Engineer: The surface this nanobody covers on major sperm protein combines charged strand residues with a short helix and neighbouring loops.

The target sequence is: MQAYHSARLQPDKTAQSIPPGAIITQPNSKIIFNAPFDDRHTYHIKVINYSGRRIGYAWETTNLKRLVVDPSCGVLDPKEAVLVAVSCAPFDFGQEDTHDDRIIFEWINAPDGVAKQFDREWFLGDGMVRRKNLLIEYNP

The starting nanobody is: EVQLVESGGGLVQAGGSLGLSCSASGLTSSIYEMGWYRQAPGKQREFVARIRDGLSPLYADTVKGRFTISRDNAKNTVYLQMNSLKPEDTAVYYCSSRTDDGWKYWGQGTLVTVSS

Predicted starting complex, target first:
């Protein structure tokens, strides 16, 4: 009995069989939200596609109610950048679990020859997906 | 060698329940995600559910409220509890796993048939 692995590593020229290239975020590793936590706060992340191929990207968070990323998904051509807003909703610091809070950036090569429009199906197929965590820290 | 082995498929009447499981072995890196997909005859494979460590599960709209995905990290095993089954849930169900290196692996599939 064998996993359906080998189709993903074949030396074929389709965009989704090729590992996605590098993406740079600024800030690189974390976002710090400062007290007080009784109002909404927003920081921006610059995301840059340093690869030679168009990518589709998506964000996830550890807490969909407290942490919002906008735009949550999109497409970047080579050398293109986007500013992404990361917002923290008001919350009761010390009463809610904030341990290991993070936002997760994922990206995949977009298929060749398609419109420049995000398609969630790209992530559901066999293409290699890279990811990067940005830690969320809360400075009381 | 990475292997994903599904079990629990079978024949069940509409309105019934069935539990699927999938065990991963032979991994060279940590599992980041496990999930379930399905393919009905003549249709494209479609997403059912996924689970990632520390994050809320994600479900296809067609199964929300009826299906529950869960994971046993110690066993590298993912489960799919399927309740209130309908004939349109009939499909081959495939287990999937993504490892930290980003590659996706698939099991061979297990047949679920829901009869009226």
């Amino acid at each position: 009995m064998q996993a359906y692995h080998s189709a993903r590593l074949q030396p074929d020229k389709t965009a989704q069989s090729i590992p996605p290239g590098a993406i740079i975020t600024q800030p690189n590793s974390k976002i710090i939200f400062n007290a007080p936590f009784d109002d909404r706060h927003t920081y921006h992340i610059k995301v840059i596609n340093y690869s030679g191929r168009r990518i589709g990207y998506a964000w996830e968070t550890t807490n969909l109610k407290r942490l919002v990323v906008d735009p949550s998904c999109g497409v970047l051509d080579p050398k293109e950048a986007v500013l992404v807003a990361v917002s923290c909703a008001p919350f009761d610091f010390g009463q809610e679990d904030t341990h290991d809070d993070r936002i997760i950036f994922e990206w995949i090569n977009a298929p060749d020859g398609v419109a420049k429009q995000f398609d969630r199906e790209w992530f559901l197929g066999d293409g290699m997906v890279r990811r990067k965590n940005l830690l969320i820290e809360y400075n009381p | 060698e990475v292997q994903l082995v599904e079990s629990g498929g079978g024949l069940v009447q509409a309105g019934g329940s069935l539990g699927l499981s999938c065990s991963a072995s032979g991994l060279t890196s940590s599992i980041y995600e496990m999930g379930w997909y399905r393919q009905a005859p003549g249709k494209q494979r479609e997403f059912v559910a996924r689970i990632r460590d520390g994050l809320s599960p994600l479900y296809a709209d067609t199964v929300k409220g009826r299906f529950t995905i869960s994971r046993d990290n110690a066993k590298n095993t993912v489960y799919l509890q399927m309740n209130s089954l309908k004939p349109e849930d009939t499909a081959v169900y495939y287990c999937s796993s993504r490892t930290d290196d980003g590659w996706k692996y698939w099991g061979q599939g297990t047949l679920v048939t829901v009869s009226s």

Analyst: All structures and outcomes here come from a model's predictions, and none is confirmed by experiment. Numbering runs sequentially along each chain, without an antibody scheme, and residues are the binder's unless I assign them to the target.

Engineer: What does p.Tyr32Arg + p.Leu55Gln + p.Asp100Gln do, with a mutation in each CDR?

Analyst: Computed binding goes down from the starting design. Arg32 gains a hydrogen bond to the backbone of target Val129, but puts positive charge beside target Arg131, where tyrosine rested. Gln100 loses the salt bridge to that arginine, and Gln55 trades packing against target Thr62 and Ile104 for a hydrogen bond to target Glu60. The binder shifts, losing other CDR2 contacts. Repulsion may contribute, though no mutation is isolated.

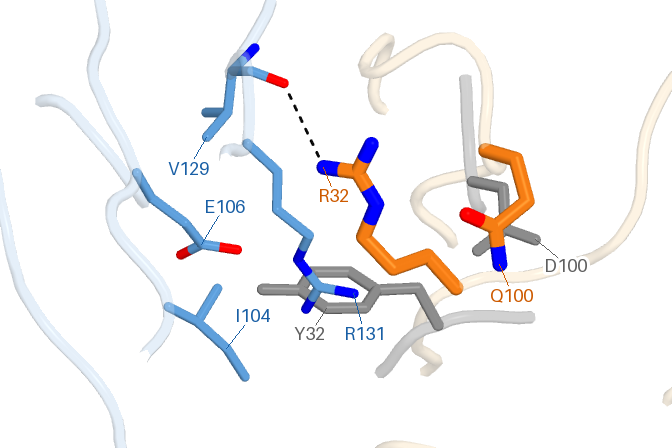
Mutations p.Tyr32Arg + p.Asp100Gln, with old side chains in gray, new ones in orange, and target residues including Val129 and Arg131 in blue. Each close-up shows one of several predicted models, with close polar atoms joined by dashes; the text goes by what most predictions agree on, which may be fewer bonds.

Engineer: How about p.Tyr105Phe in CDR3?

Analyst: Predicted affinity is essentially unchanged. Neither ring holds a steady contact with the target, so the hydroxyl appears dispensable.

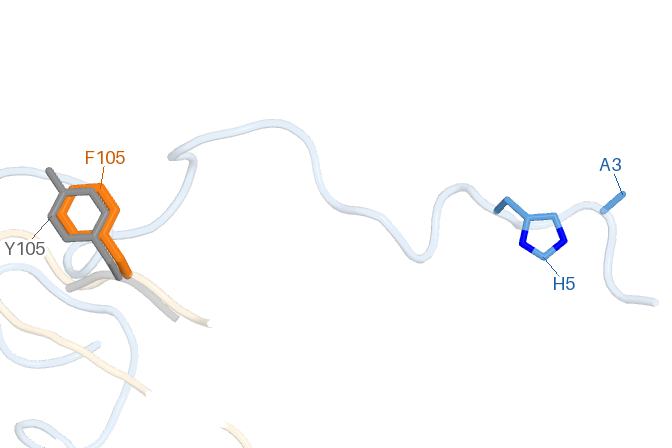
Mutation p.Tyr105Phe with target Ala3 and His5.

Engineer: And p.Tyr32Asp + p.Arg52Lys + p.Arg98Tyr?

Analyst: That variant is far less likely to bind, by the model. Originally, Tyr32 lies against target Arg131, Arg52 pairs with target Glu60 and Glu106, and Arg98 hydrogen-bonds to the target backbone at Phe123 and Gly127. The variant cannot be placed reliably, so its contacts are unknown and the blame cannot be divided.

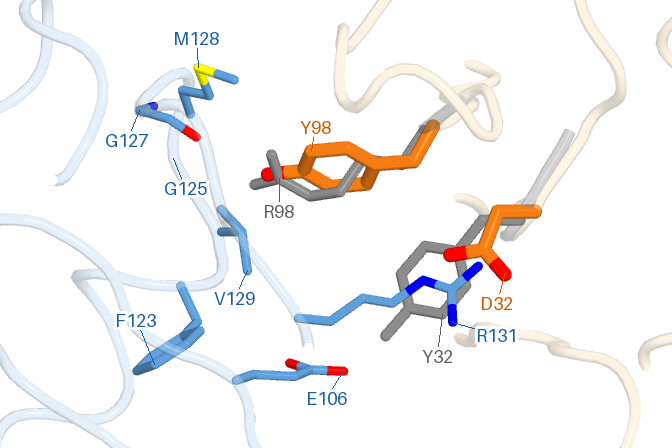
Mutations p.Arg98Tyr + p.Tyr32Asp, laid onto the earlier pose, with target Phe123, Gly127 and Arg131.

Engineer: What about p.Arg98Asp alone?

Analyst: It is expected to reduce affinity sharply, and no dependable binding arrangement emerges. This CDR3 arginine donates hydrogen bonds to the target backbone while lying against target Val129. Aspartate is shorter, negative and unable to donate those bonds, which probably explains the loss.

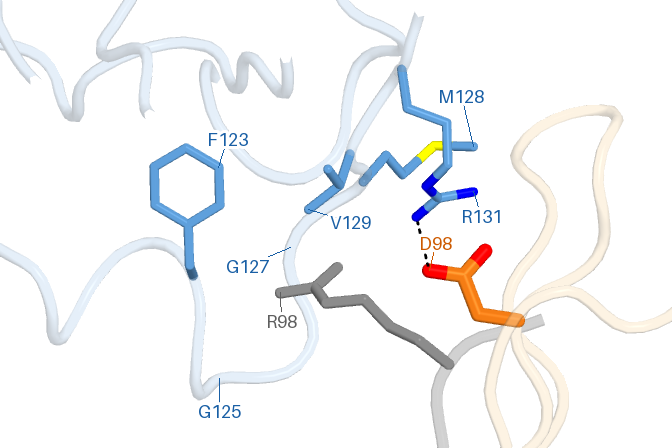
Mutation p.Arg98Asp with target Phe123, Gly127 and Val129.

Engineer: How does p.Tyr32Phe in CDR1 fare?

Analyst: It is level with the running best by the score. Phenylalanine rests against target Arg131 as tyrosine does, suggesting that the ring suffices for this contact.

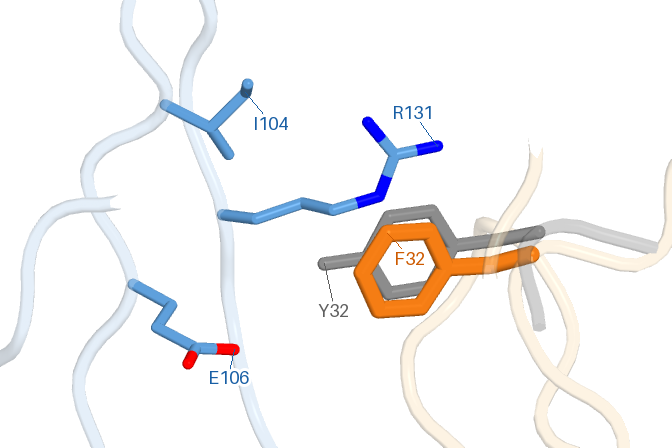
Mutation p.Tyr32Phe with target Ile104, Glu106 and Arg131.

Engineer: What happens with p.Ser56Glu + p.Gly102Leu + p.Trp103Arg?

Analyst: Computed binding goes down steeply, and the model finds no trustworthy placement. Ser56 has no steady contact to lose, but Gly102 normally pairs backbone to backbone with target Val129, and Trp103 covers target Arg8, Pro19 and Met128. Disturbing that CDR3 stretch is a plausible cause, though the mutations cannot be separated.

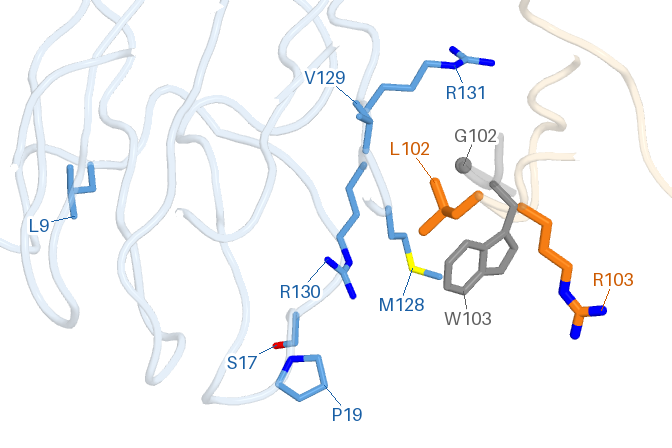
Mutations p.Gly102Leu + p.Trp103Arg with target Pro19, Met128 and Val129.

Engineer: And p.Tyr32Glu?

Analyst: It is predicted to destabilize the complex. Glu32 stays against target Arg131 and forms a salt bridge with it, but Asp100 loses its own bridge to that residue. The binder also shifts, bringing Arg52 near the same positive charge. The new pair seems to displace an existing one, so complementary charge need not bring a net gain.

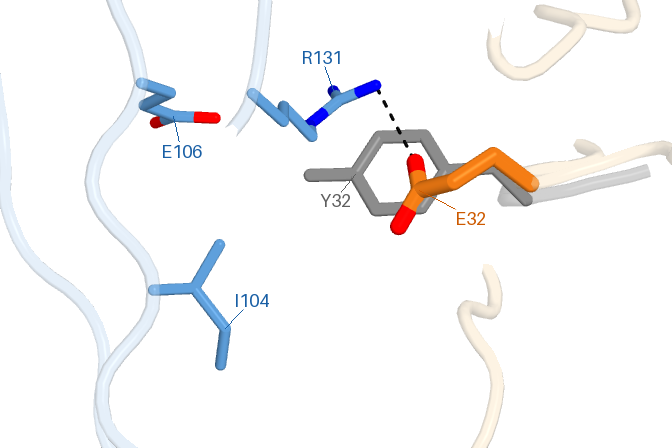
Mutation p.Tyr32Glu with target Glu106 and Arg131.

Engineer: What comes of p.Arg50Ser + p.Leu55Tyr + p.Trp103Tyr?

Analyst: The variant is inferior by the score. Ser50 gives up the salt bridge to target Glu60, and Tyr103 keeps none of tryptophan's steady contacts. Tyr55 leaves leucine's partners to lean on target Glu60 and hydrogen-bond to the backbone of target Thr61. That apparently fails to compensate, with Asp53 and Asp100 also losing their bonds to the target.

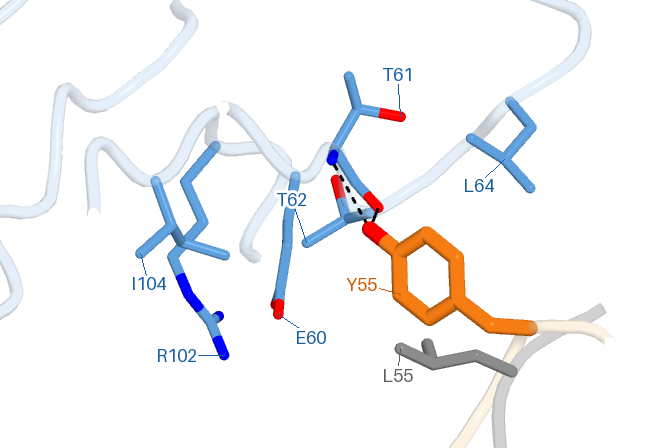
Mutation p.Leu55Tyr with target Glu60, Thr61, Thr62 and Ile104.

Engineer: And p.Asp53Glu + p.Leu55Ser + p.Gly102Leu?

Analyst: Binding is less likely, by the model. Position 53 loses its backbone hydrogen bond to target Arg102, and Ser55 exchanges leucine's packing for a hydrogen bond to target Glu60. In a shifted pose, Leu102 touches target Pro19, Met128 and Arg130, but lacks glycine's backbone pairing with target Val129. The added bulk may be a poor substitute for those backbone bonds.

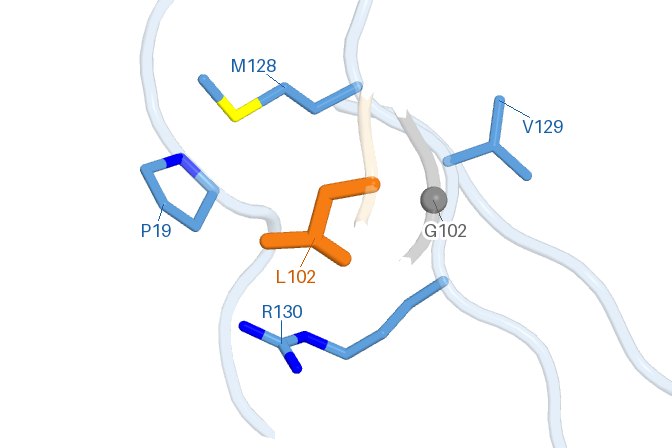
Mutation p.Gly102Leu with target Pro19, Met128, Val129 and Arg130.

Engineer: What does p.Tyr105Leu do?

Analyst: Computed binding holds steady, and the starting design remains the running best. The binder moves, but neither side chain has a lasting target contact.

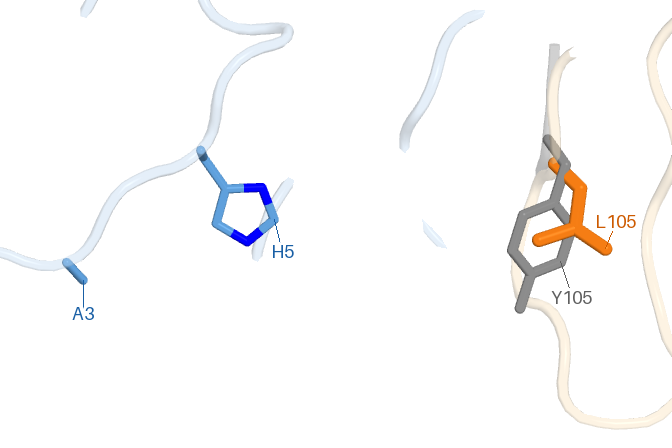
Mutation p.Tyr105Leu with target Ala3 and His5.

Engineer: How about p.Tyr32Trp + p.Arg98Leu + p.Gly102Val?

Analyst: Together they are predicted to destabilize the complex severely, leaving its geometry uncertain. Leucine cannot supply Arg98's side-chain hydrogen bonds, valine may hinder the backbone pairing with target Val129, and tryptophan may crowd target Arg131. Any of these could contribute.

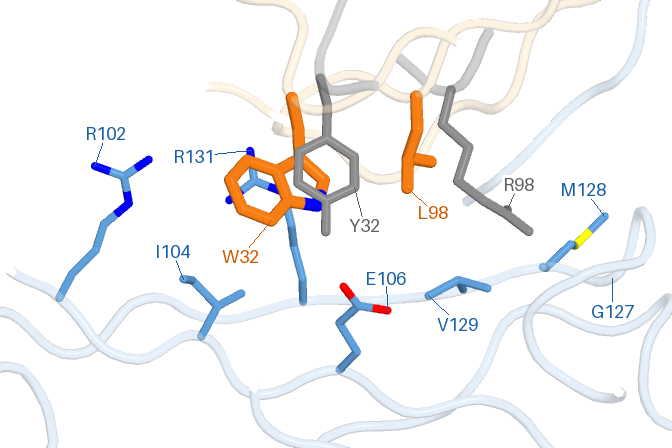
Mutations p.Tyr32Trp + p.Arg98Leu with target Gly127, Val129 and Arg131.

Engineer: What about p.Arg52Lys alone?

Analyst: It is expected to enhance affinity, and is carried forward in the running best. This CDR2 lysine bridges target Glu60 and Glu106 just as arginine does. Its smaller charged group may fit the acidic pair better, but the contacts themselves do not explain the gain.

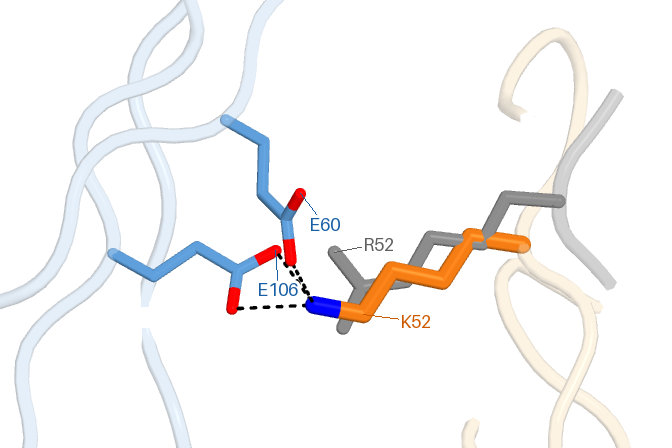
Mutation p.Arg52Lys with target Glu60 and Glu106.

Engineer: On that background, what does p.Tyr32Lys + p.Trp103Met + p.Tyr105Asp do?

Analyst: Computed binding goes down. In the running best, Tyr32 now hydrogen-bonds to target Glu106 and Tyr105 touches target Ala7, and both contacts disappear. Met103 keeps target Met128 but loses target Pro19. Lys32 stays beside target Arg131 while the binder shifts and Asp100's salt bridge breaks, so several losses may add up.

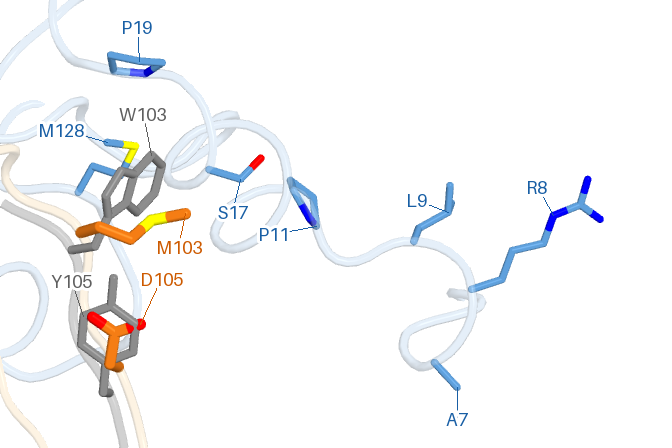
Mutations p.Trp103Met + p.Tyr105Asp with target Ala7, Pro19 and Met128.

Engineer: And p.Arg50Phe in CDR2?

Analyst: Predicted affinity stays about the same, so it is not kept. The pose adjusts, and a salt bridge to target Glu60 gives way to hydrophobic contact with target Leu124, apparently an even trade.

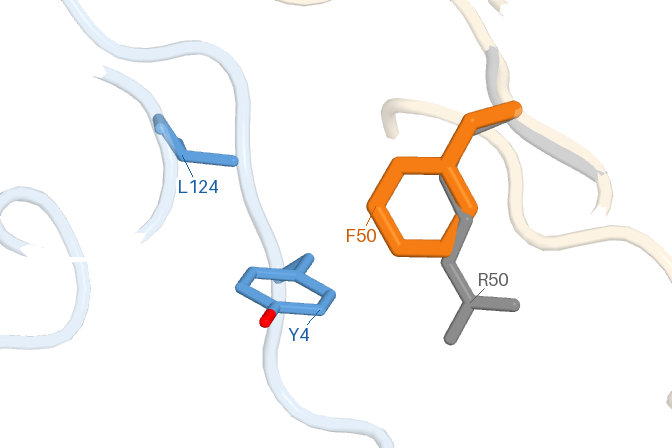
Mutation p.Arg50Phe, with the old binder laid onto the new pose, beside target Tyr4 and Leu124.

Engineer: How does p.Ser56Arg compare?

Analyst: It roughly ties with the running best by the score and is left behind. Neither residue engages the target from this CDR2 position, which probably explains why the charge is tolerated.

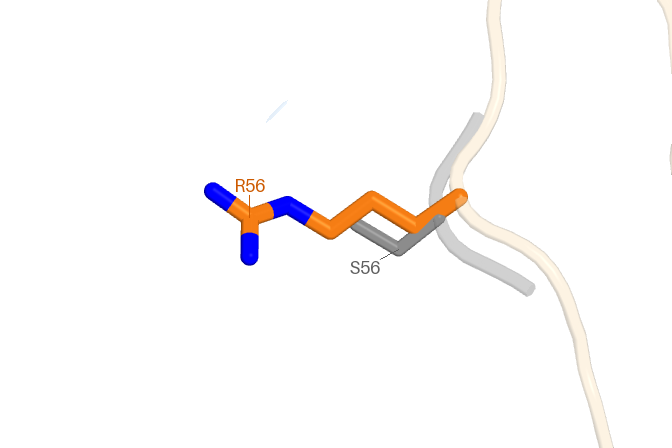
Mutation p.Ser56Arg, with no target residue near enough to draw.

Engineer: What about p.Arg50Phe + p.Trp103Arg + p.Tyr105Asn?

Analyst: This variant is superior by the score and becomes the running best. Phe50 again swaps target Glu60 for target Leu124. Arg103 retains contact with target Met128 but not target Pro19, while Asn105 leaves target Ala7 and only grazes target Pro11. The binder shifts, settling Lys104 against target Asp126. Since p.Arg50Phe alone is neutral, the gain seems to need one or both CDR3 mutations, perhaps through that repositioning.

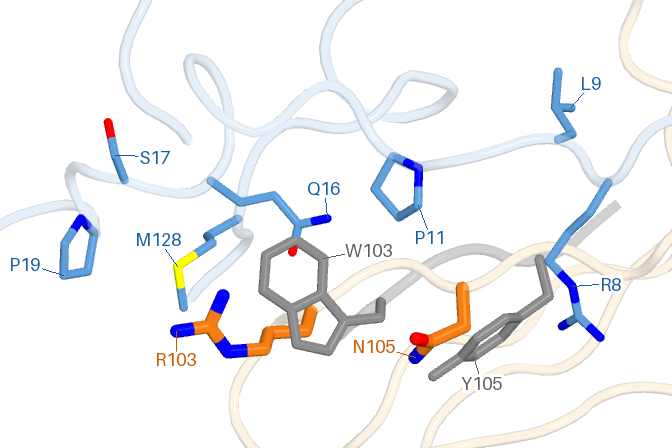
Mutations p.Trp103Arg + p.Tyr105Asn with target Pro11, Pro19 and Met128.

Engineer: And p.Tyr32Lys + p.Asp53Leu + p.Leu55Phe?

Analyst: They are expected to reduce affinity greatly, and the model cannot settle on a pose. Beforehand, Tyr32 contacts target Glu106 and Arg131, Asp53's backbone bonds to target Arg102, and Leu55 nestles among target Glu60, Thr62 and Ile104. Charge repulsion from Lys32 or a reshaped CDR2 could be responsible.

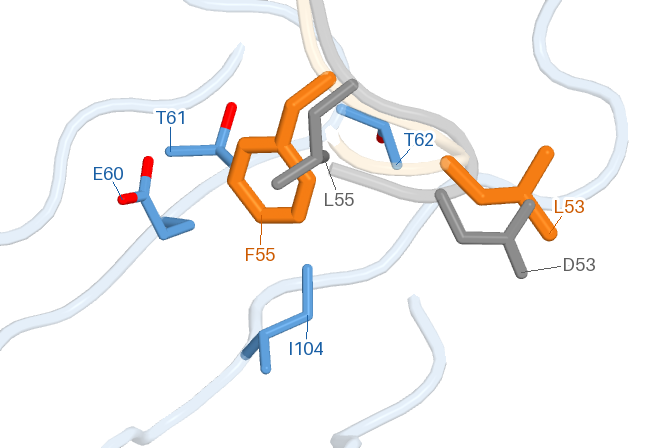
Mutations p.Leu55Phe + p.Asp53Leu, laid onto the earlier pose, with target Glu60, Thr62 and Ile104.

Engineer: Which design is best overall?

Analyst: The one carrying p.Arg50Phe + p.Arg52Lys + p.Trp103Arg + p.Tyr105Asn, which by the model is far more likely to bind than the start.

Its sequence is: EVQLVESGGGLVQAGGSLGLSCSASGLTSSIYEMGWYRQAPGKQREFVAFIKDGLSPLYADTVKGRFTISRDNAKNTVYLQMNSLKPEDTAVYYCSSRTDDGRKNWGQGTLVTVSS

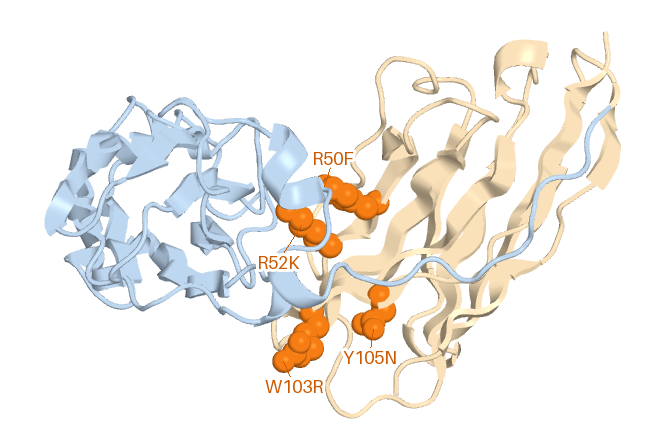
The final complex, with the target in pale blue, the binder in pale orange and side chains that differ from the start as orange spheres.

Engineer: What does this target want from a binder?

Analyst: The predictions favor hydrogen bonds to the target backbone between Phe123 and Val129, supplied by Arg98, Gly102 and Lys104, with the clearest evidence for arginine at 98. They also favor aromatic Tyr37, Phe47 and Phe50 around target Leu124, with Phe50 accompanied by Arg103 and Asn105.

On the target's strands, the preferred arrangement has Lys52 between target Glu60 and Glu106, Leu55 against target Thr62 and Ile104, and Asp100 plus a tyrosine or phenylalanine at 32 beside target Arg131. Positions 56 and 105 tolerate the single mutations tried.

The predictions argue against charge at 32 and against replacing Arg98. More tentatively, because those mutations only come in combinations, they discourage enlarging Gly102 or altering Asp53, Leu55 or Asp100.